Designing a minibinder against a bacterial periplasmic heavy metal sensor

A phenylalanine on one of this sensor's helices presents its ring to the starting binder, a three-helix protein of 89 residues. The binder's first helix lies against that ring and, together with the third, also grips the target's leucine-rich N-terminal helix. All structures and outcomes here come from computation rather than measurement, and real binding may differ.

Target: MLVNTLNRILTGLMVLLPVAAAAQDVPVGKWWQDSRVTHQLNLSPAEIEKLDQAYIENRRRLIQKKSDVEAQQFELEAIIEKKQFDERAAQQQFQRLENERTNLSRSRFQFLMEVRKILGPDRFQNLRNIYEGAPPASPQGNKSRTHSPRQQP

Starting binder: SMEELKIKMRWLAKEFIVSTVSFAARFLGGEPTTSEEVKDLIEMGRELRAVARKVGNSLVADTAAEIAELLKEFLPDFEKEMRRRRAAQ

Predicted starting complex, target first:
């Protein structure tokens, strides 16, 4: 019954999958420092500098907001685990947690829009194609393929 | 603009799926979950519906509304289960 309703929820989410898969995001890390990307997107030095600054500022915000979310989650768990449960304090603390989660989400979306603003819509879409597994175009024909796993900072 | 709304709709759909699946995995795995998380998922579904209506995408809007209603129906059963888990600790 409980699991049954949850399964219906999860099944409904599958209808949304094609729309979610079309969601544009940016690759992890400093992708604009990859010479393949800078050439394919024709990034100017001024645009690279703007991306550096946007990244640094967003990275600072994300580190702080992830820490804030973790701190508020810890405080909520501590309230819930007390023998003398204070329901009003738990509700207030949950609201603080949710405010911080919202702040984190807004920062991620803001960065996405800042990148789009710098690149413009065409290059923003091309960035997605580079990292979403589009087949290599003819201009990339000289690159060797490797089988090693890759990790990015 | 309409282009920005479409980008927002797609992003919200992704966030809604990721958040709901994450909640479901933690709930089924016995990890801490709360009624307020379910309420937040309901609001995410309603936000997705609102943006999808502005975009004119009725499939996404109707689906998000249906899931939000299922989450609303789920909430009292979830709360009963959380009381049962606390009593068993």
């Amino acid at each position: 019954m409980l699991v049954n309703t949850l399964n219906r929820i999860l099944t409904g989410l599958m209808v949304l999958l094609p729309v979610a898969a079309a969601a544009q995001d940016v690759p992890v890390g400093k992708w604009w420092q990859d010479s393949r990307v800078t050439h394919q997107l024709n990034l100017s030095p001024a645009e690279i500098e703007k991306l550096d600054q946007a990244y640094i500022e967003n990275r600072r915000r994300l580190i702080q907001k992830k820490s804030d979310v973790e701190a508020q989650q810890f405080e909520l768990e501590a309230i819930i685990e007390k023998k003398q449960f204070d329901e009003r304090a738990a509700q207030q603390q949950f609201q603080r947690l949710e405010n911080e989660r919202t702040n984190l989400s807004r920062s991620r979306f803001q960065f996405l829009m800042e990148v789009r603003k710098i690149l413009g819509p065409d290059r923003f879409q091309n960035l997605r194609n580079i990292y979403e597994g589009a087949p290599p175009a003819s201009p990339q024909g000289n690159k060797s393929r490797t089988h090693s796993p890759r990790q990015q900072p | 603009s309409m282009e920005e709304l479409k980008i927002k709709m797609r992003w919200l759909a992704k966030e809604f799926i990721v958040s709901t699946v994450s909640f479901a995995a933690r709930f089924l795995g016995g990890e801490p979950t709360t009624s307020e998380e379910v309420k937040d998922l309901i609001e995410m579904g309603r936000e997705l519906r609102a943006v999808a209506r502005k975009v004119g995408n009725s499939l996404v809007a109707d689906t998000a509304a249906e899931i939000a209603e299922l989450l609303k129906e789920f909430l009292p059963d979830f709360e009963k289960e959380m009381r049962r888990r606390r009593a068993a600790q």

Every replacement is made in the binder, and each candidate is compared with the current lead, initially the starting design.

Candidate 1. Phe16Glu, Leu28His, Phe74Arg and Arg86Ile make predicted affinity fall sharply, and no reliable binding arrangement emerges. In the lead, Phe16 covers target Leu13 and Leu16, Leu28 meets target Leu6, and Phe74 nestles among target Leu2, Thr5, Leu6 and Ile9. Polar and charged groups probably suit this greasy helix poorly.

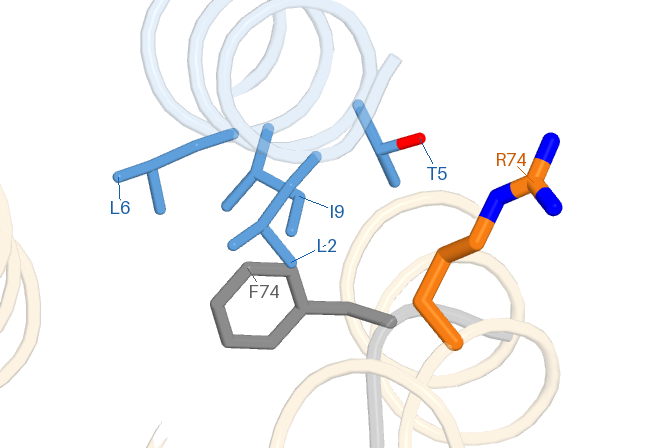
Phe74Arg overlaid on the lead's pose by target Leu2, Thr5, Leu6 and Ile9, with the old side chain gray, the new one orange and target residues blue. Throughout, dashed lines are the polar contacts of just the one model drawn; the text counts only contacts that most of the models share.

Candidate 2. With Lys8Met, Trp11Phe and Ile17Val, predicted affinity rises. Lys8 reached only target Phe109, whereas Met8 also lies along Ser105 and Arg106, plausibly because an uncharged chain settles more easily there. The ring at binder position 11 moves from target Ser105 and Phe109 to Asp25 and Arg108, while the smaller Val17 retains only target Leu16. Binder Glu15 gains a salt bridge to target Arg108, and Glu3 loses one to target Arg116. This becomes the current lead.

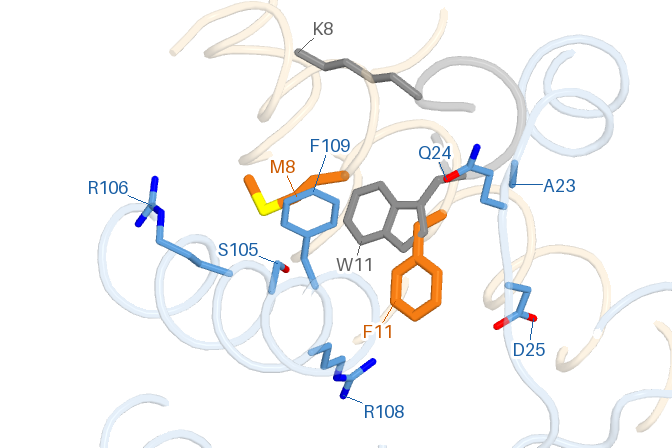
Trp11Phe and Lys8Met near target Asp25, Ser105, Arg106, Arg108 and Phe109.

Candidate 3. Arg10Val, Leu28Phe and Glu43Arg bring a steep fall in predicted affinity, leaving the binder's placement uncertain. The long Arg10 chain spans target Val19, Ala22 and Ala23, which valine may be too short to do. The set also enlarges the side chain facing target Leu6 and removes Glu43's salt bridge to target Arg101.

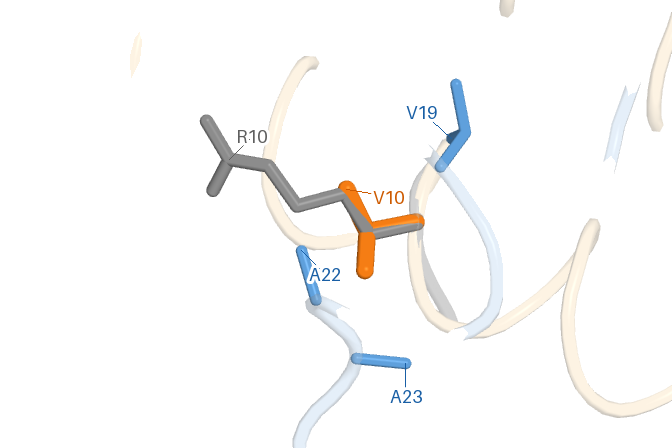
Arg10Val overlaid on the lead's pose beside target Val19, Ala22 and Ala23.

Candidate 4. Met8Leu, Glu15Gln and Leu71Phe leave predicted affinity essentially level. Leu8 keeps methionine's partners on the target, and Phe71 meets target Ile9 as leucine did, so both look like tolerated hydrophobic exchanges. Gln15 gives up the bridge to target Arg108, perhaps offset by a new one between binder Lys14 and target Asp25. Candidate 2 stays the lead.

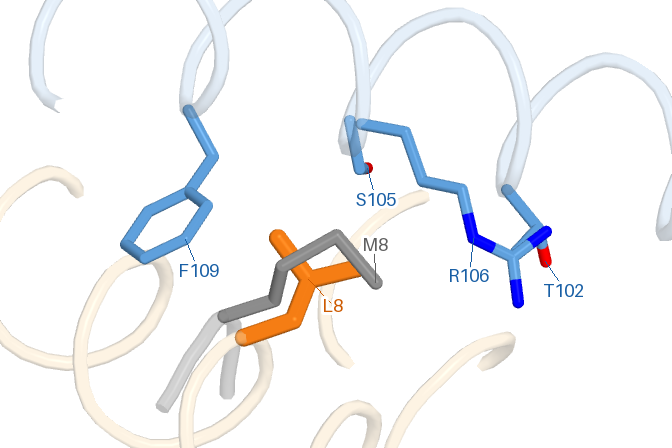
Met8Leu among target Thr102, Ser105, Arg106 and Phe109.

Candidate 5. Predicted affinity falls with Glu4Ser, Glu43Asn, Arg53Lys and Glu81Asn. Ser4 no longer reaches target Phe109, and the salt bridges from binder position 43 to target Arg101 and from 53 to target Glu98 disappear. Asn81 still meets target Leu2. The binder shifts and Met8 leaves target Ser105 and Arg106, suggesting that the longer charged side chains help hold it in place.

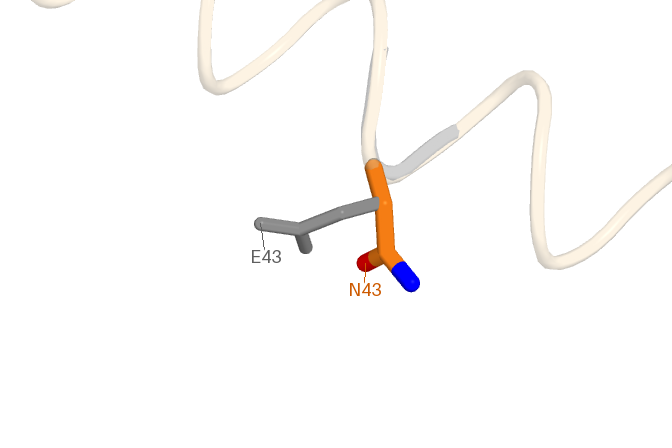
Glu43Asn, with the lead overlaid on the new pose and no target residue near enough to draw.

Candidate 6. Val18Asn, Ala50Thr, Leu70Ile and Phe78Val produce a fall in predicted affinity. Thr50 adds a hydrogen bond to target Glu98, Ile70 keeps target Arg8 and Ile9, and positions 18 and 78 had little contact to lose. These local changes do not explain the result, though elsewhere binder Glu4, Leu12 and Ala24 part from target Phe109, Ser105 and Leu6, respectively.

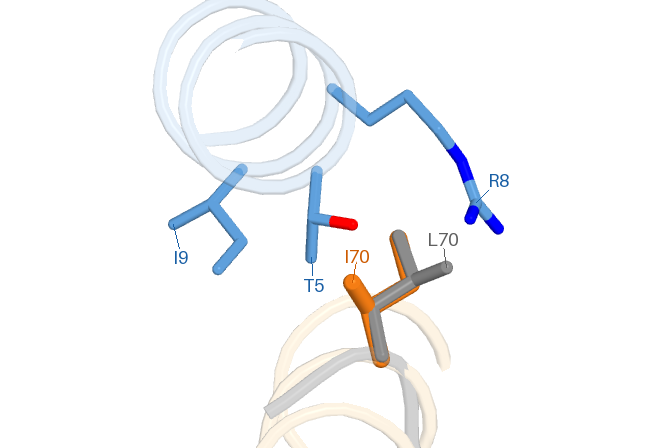
Leu70Ile beside target Thr5, Arg8 and Ile9.

Candidate 7. After Lys14Ser, Val18Leu, Leu48Tyr and Ala50Gln, predicted affinity falls a long way, with no dependable pose. Serine lacks the reach that lets Lys14 lie across target Ala20 and Ala23. Bulkier residues at 48, near target Leu16, and at 50, against target Glu98, may also crowd the interface. Val18 had no lasting target partner.

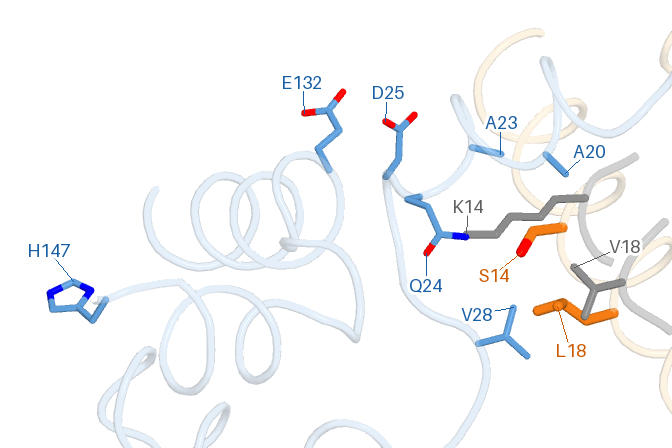
Lys14Ser and Val18Leu near target Ala20, Ala23, Asp25 and Glu132.

Candidate 8. Met8Gln, Ser19Ala, Arg49Ala and Leu59Ile cause predicted affinity to fall. Gln8 holds only target Phe109, its amide perhaps a poorer fit than methionine's nonpolar end. Ala49 cannot form arginine's salt bridge to target Glu98, and Ile59 only grazes target Val15, which leucine covered. Position 19 stays out of contact.

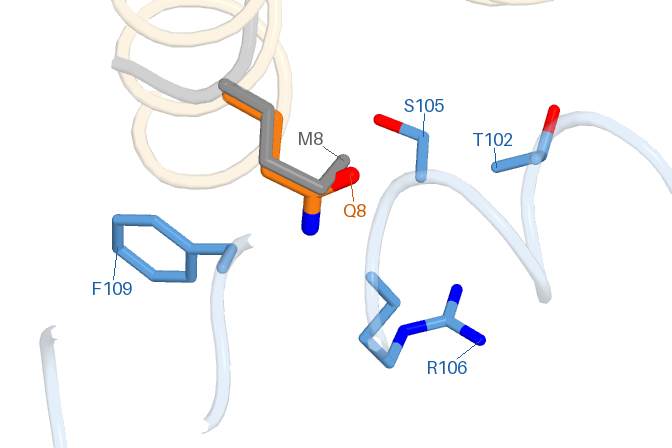
Met8Gln near target Thr102, Ser105, Arg106 and Phe109.

Candidate 9. For Met8Leu, Arg46Gln, Arg49Tyr and Lys54Gln, predicted affinity falls. Leu8 now touches only target Ser105, although it kept all of methionine's contacts in candidate 4, so its fit seems to depend on the other replacements. Gln46 removes a positive charge beside target Arg101, but Tyr49 forfeits the bridge to target Glu98. The hydrogen bond from binder position 54 moves from target Asn99 to Thr102.

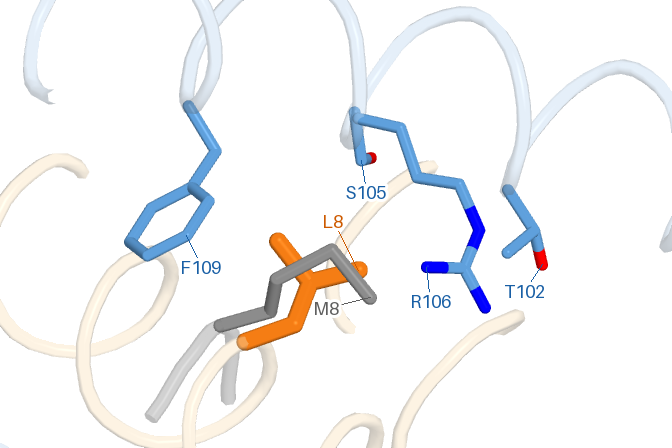
Met8Leu with target Thr102, Ser105, Arg106 and Phe109.

Candidate 10. Ile7Glu, Phe16Leu and Arg46Tyr give a rise in predicted affinity. Glu7 preserves the contact with target Phe109 and adds a salt bridge to Arg116. Tyr46 rests against target Arg101 without arginine's like-charge repulsion. Binder Phe11 also reaches target Phe109, and Lys14 pairs with target Asp25. Better charge matching plausibly outweighs the binder's looser hold, through Leu16, on target Leu13 and Leu16. This candidate takes over as the current lead.

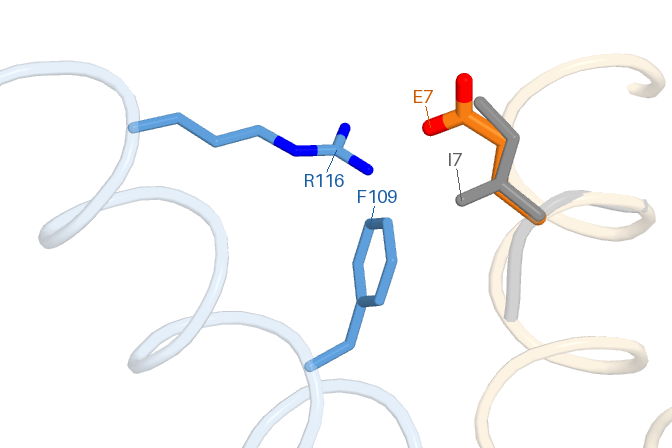
Ile7Glu beside target Phe109 and Arg116.

Candidate 11. Met8Gln, Phe11Glu and Ala13Tyr send predicted affinity falling steeply, and the complex cannot be modelled with assurance. The lead's Phe11 sits among target Asp25, Arg108, Phe109 and Leu112, where glutamate would remove a ring and put acid near acid. Tyrosine may not fit where Ala13 meets target Val19 and Ala20, and position 8 again turns polar.

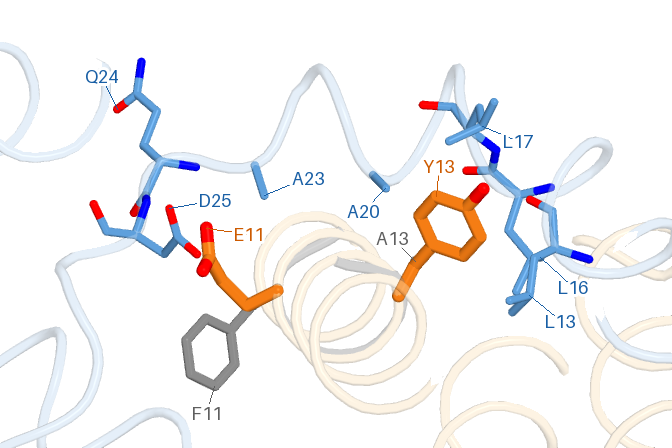
Ala13Tyr and Phe11Glu overlaid on the lead's pose near target Leu16, Leu17, Ala20 and Asp25.

Candidate 12. With Glu15Gln, Glu43Arg, Met44Leu and Ala64Gly, predicted affinity rises. Arg43 trades the bridge to target Arg101 for one to Glu70, despite lying near the target's positive Lys66 and Arg108. Leu44 leans on target Arg108, where methionine had no stable partner. Gln15 and Gly64 contribute little directly, and the binder's third helix sheds some contacts. Glu43Arg also appeared in candidate 3, so its value may depend on context. This is the new current lead.

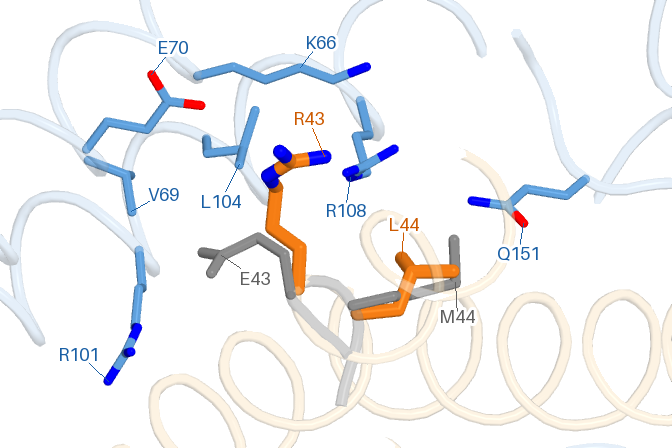
Glu43Arg and Met44Leu near target Lys66, Glu70, Arg101 and Arg108.

Candidate 13. Leu41Asp, Arg53Met, Lys54Val and Leu70Phe lead to a large fall in predicted affinity and an unresolved pose. Methionine and valine cannot supply Arg53's salt bridge to target Glu98 or Lys54's hydrogen bond to target Asn99. Phe70 may crowd target Arg8 and Ile9, while Asp41, at a position without target contact, could unsettle the binder's own fold.

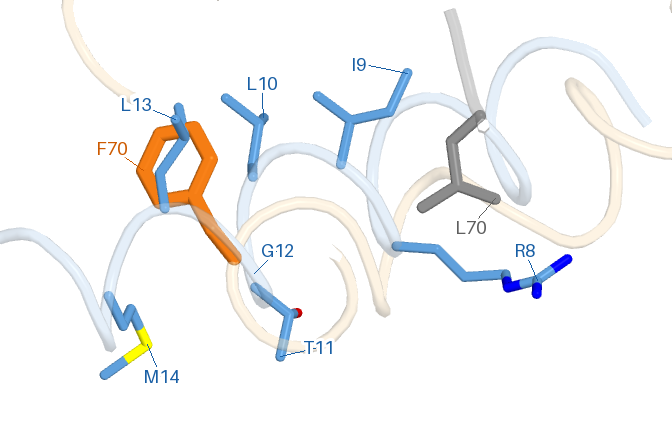
Leu70Phe overlaid on the lead's pose by target Arg8, Ile9, Gly12 and Leu13.

Candidate 14. Predicted affinity falls heavily with Glu7Arg, Met8Tyr and Phe27Trp. Arg7 loses the bridge to target Arg116, as expected from reversing the charge, and only brushes Phe109. Tyr8 keeps target Arg106 and Phe109 but loses Ser105, as does binder Leu12. Trp27 makes fuller contact with target Leu2 and Leu6, evidently without compensating.

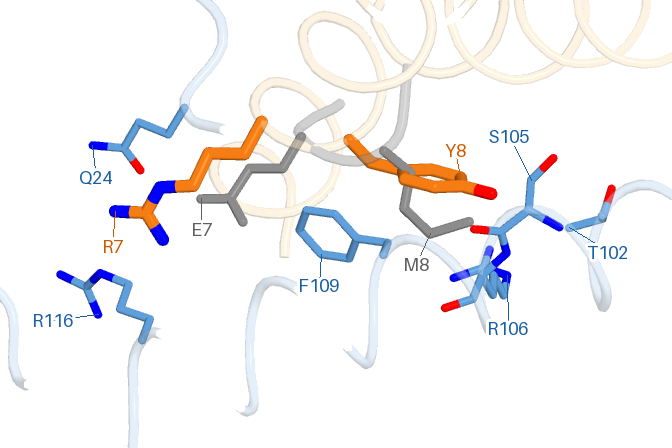
Met8Tyr and Glu7Arg near target Ser105, Arg106, Phe109 and Arg116.

Candidate 15. Glu4Gln, Leu41Ala and Glu47Ile result in a sharp fall in predicted affinity, with no trustworthy placement. In the lead, Glu47 lies against target Leu104, hydrogen-bonds to Ser105 and forms a salt bridge with Arg108. Isoleucine can make neither polar interaction, a likely cause, although losing the charge at 4, beside target Phe109, or shrinking Leu41 may contribute.

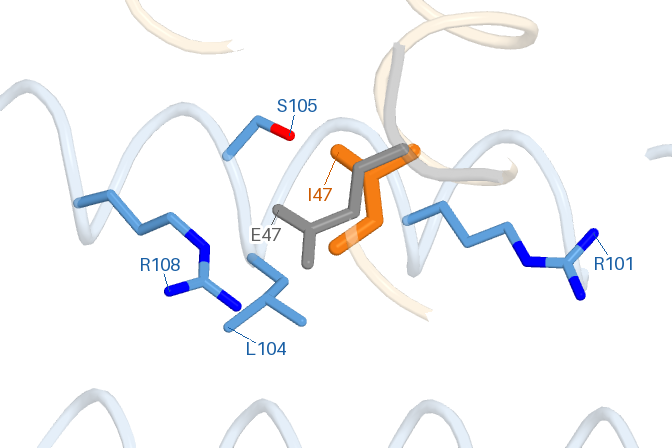
Glu47Ile overlaid on the lead's pose among target Arg101, Leu104, Ser105 and Arg108.

Candidate 16. On introducing Arg10Pro, Gln15Glu and Arg43Glu, predicted affinity falls. Pro10 still meets target Val19, Ala22 and Ala23, but proline tends to distort a helix. Glu43 returns to target Arg101 at the expense of the Glu70 bridge, Glu15 finds no stable partner, and binder Lys14 loses its bridge to target Glu132.

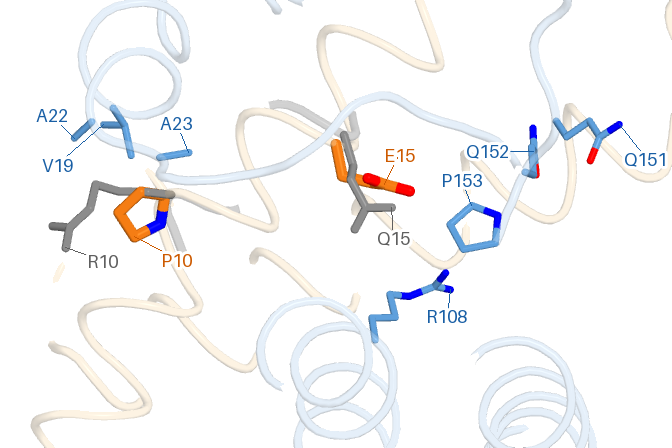
Arg10Pro and Gln15Glu near target Val19, Ala22, Ala23 and Arg108.

Candidate 12 is the best design overall, with a confidently modelled interface and predicted affinity far above the start. It carries Ile7Glu, Lys8Met, Trp11Phe, Glu15Gln, Phe16Leu, Ile17Val, Glu43Arg, Met44Leu, Arg46Tyr and Ala64Gly.

Final binder: SMEELKEMMRFLAKQLVVSTVSFAARFLGGEPTTSEEVKDLIRLGYELRAVARKVGNSLVADTGAEIAELLKEFLPDFEKEMRRRRAAQ

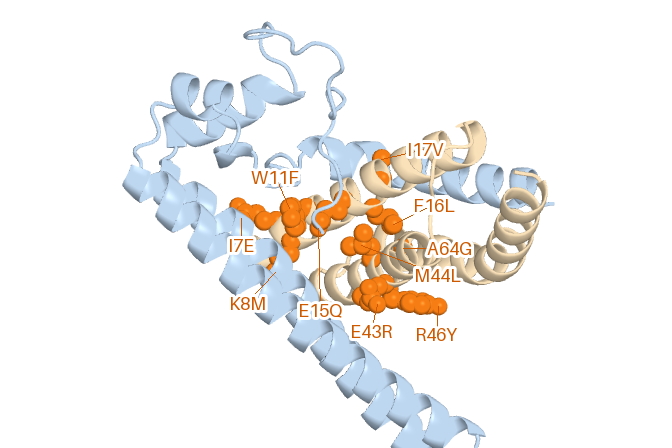
The whole final complex, with the target pale blue, the binder pale orange and side chains that differ from the start as orange spheres.

Because replacements came in groups, individual preferences are inferences. Around target Phe109, the predictions favor methionine or possibly leucine at binder position 8, phenylalanine at 11, and glutamate at 7 to reach target Arg116. Along the target's N-terminal helix, they favor nonpolar side chains at binder positions 17, 28, 59, 67, 70, 71 and 74, a small residue at 13, and long chains such as Arg10 and Lys14.

The binder's second helix calls for matched polar groups: Glu47 for target Ser105 and Arg108, Arg53 for target Glu98, Lys54 for target Asn99, and an uncharged residue such as Tyr46 beside target Arg101. Arg43 with Leu44 is favored in this setting. The predictions argue against putting charge on the leucine-rich surface, reversing the charge at 7, placing glutamine or tyrosine at 8, introducing proline into the first helix, and removing the second helix's polar anchors at 47, 53 and 54.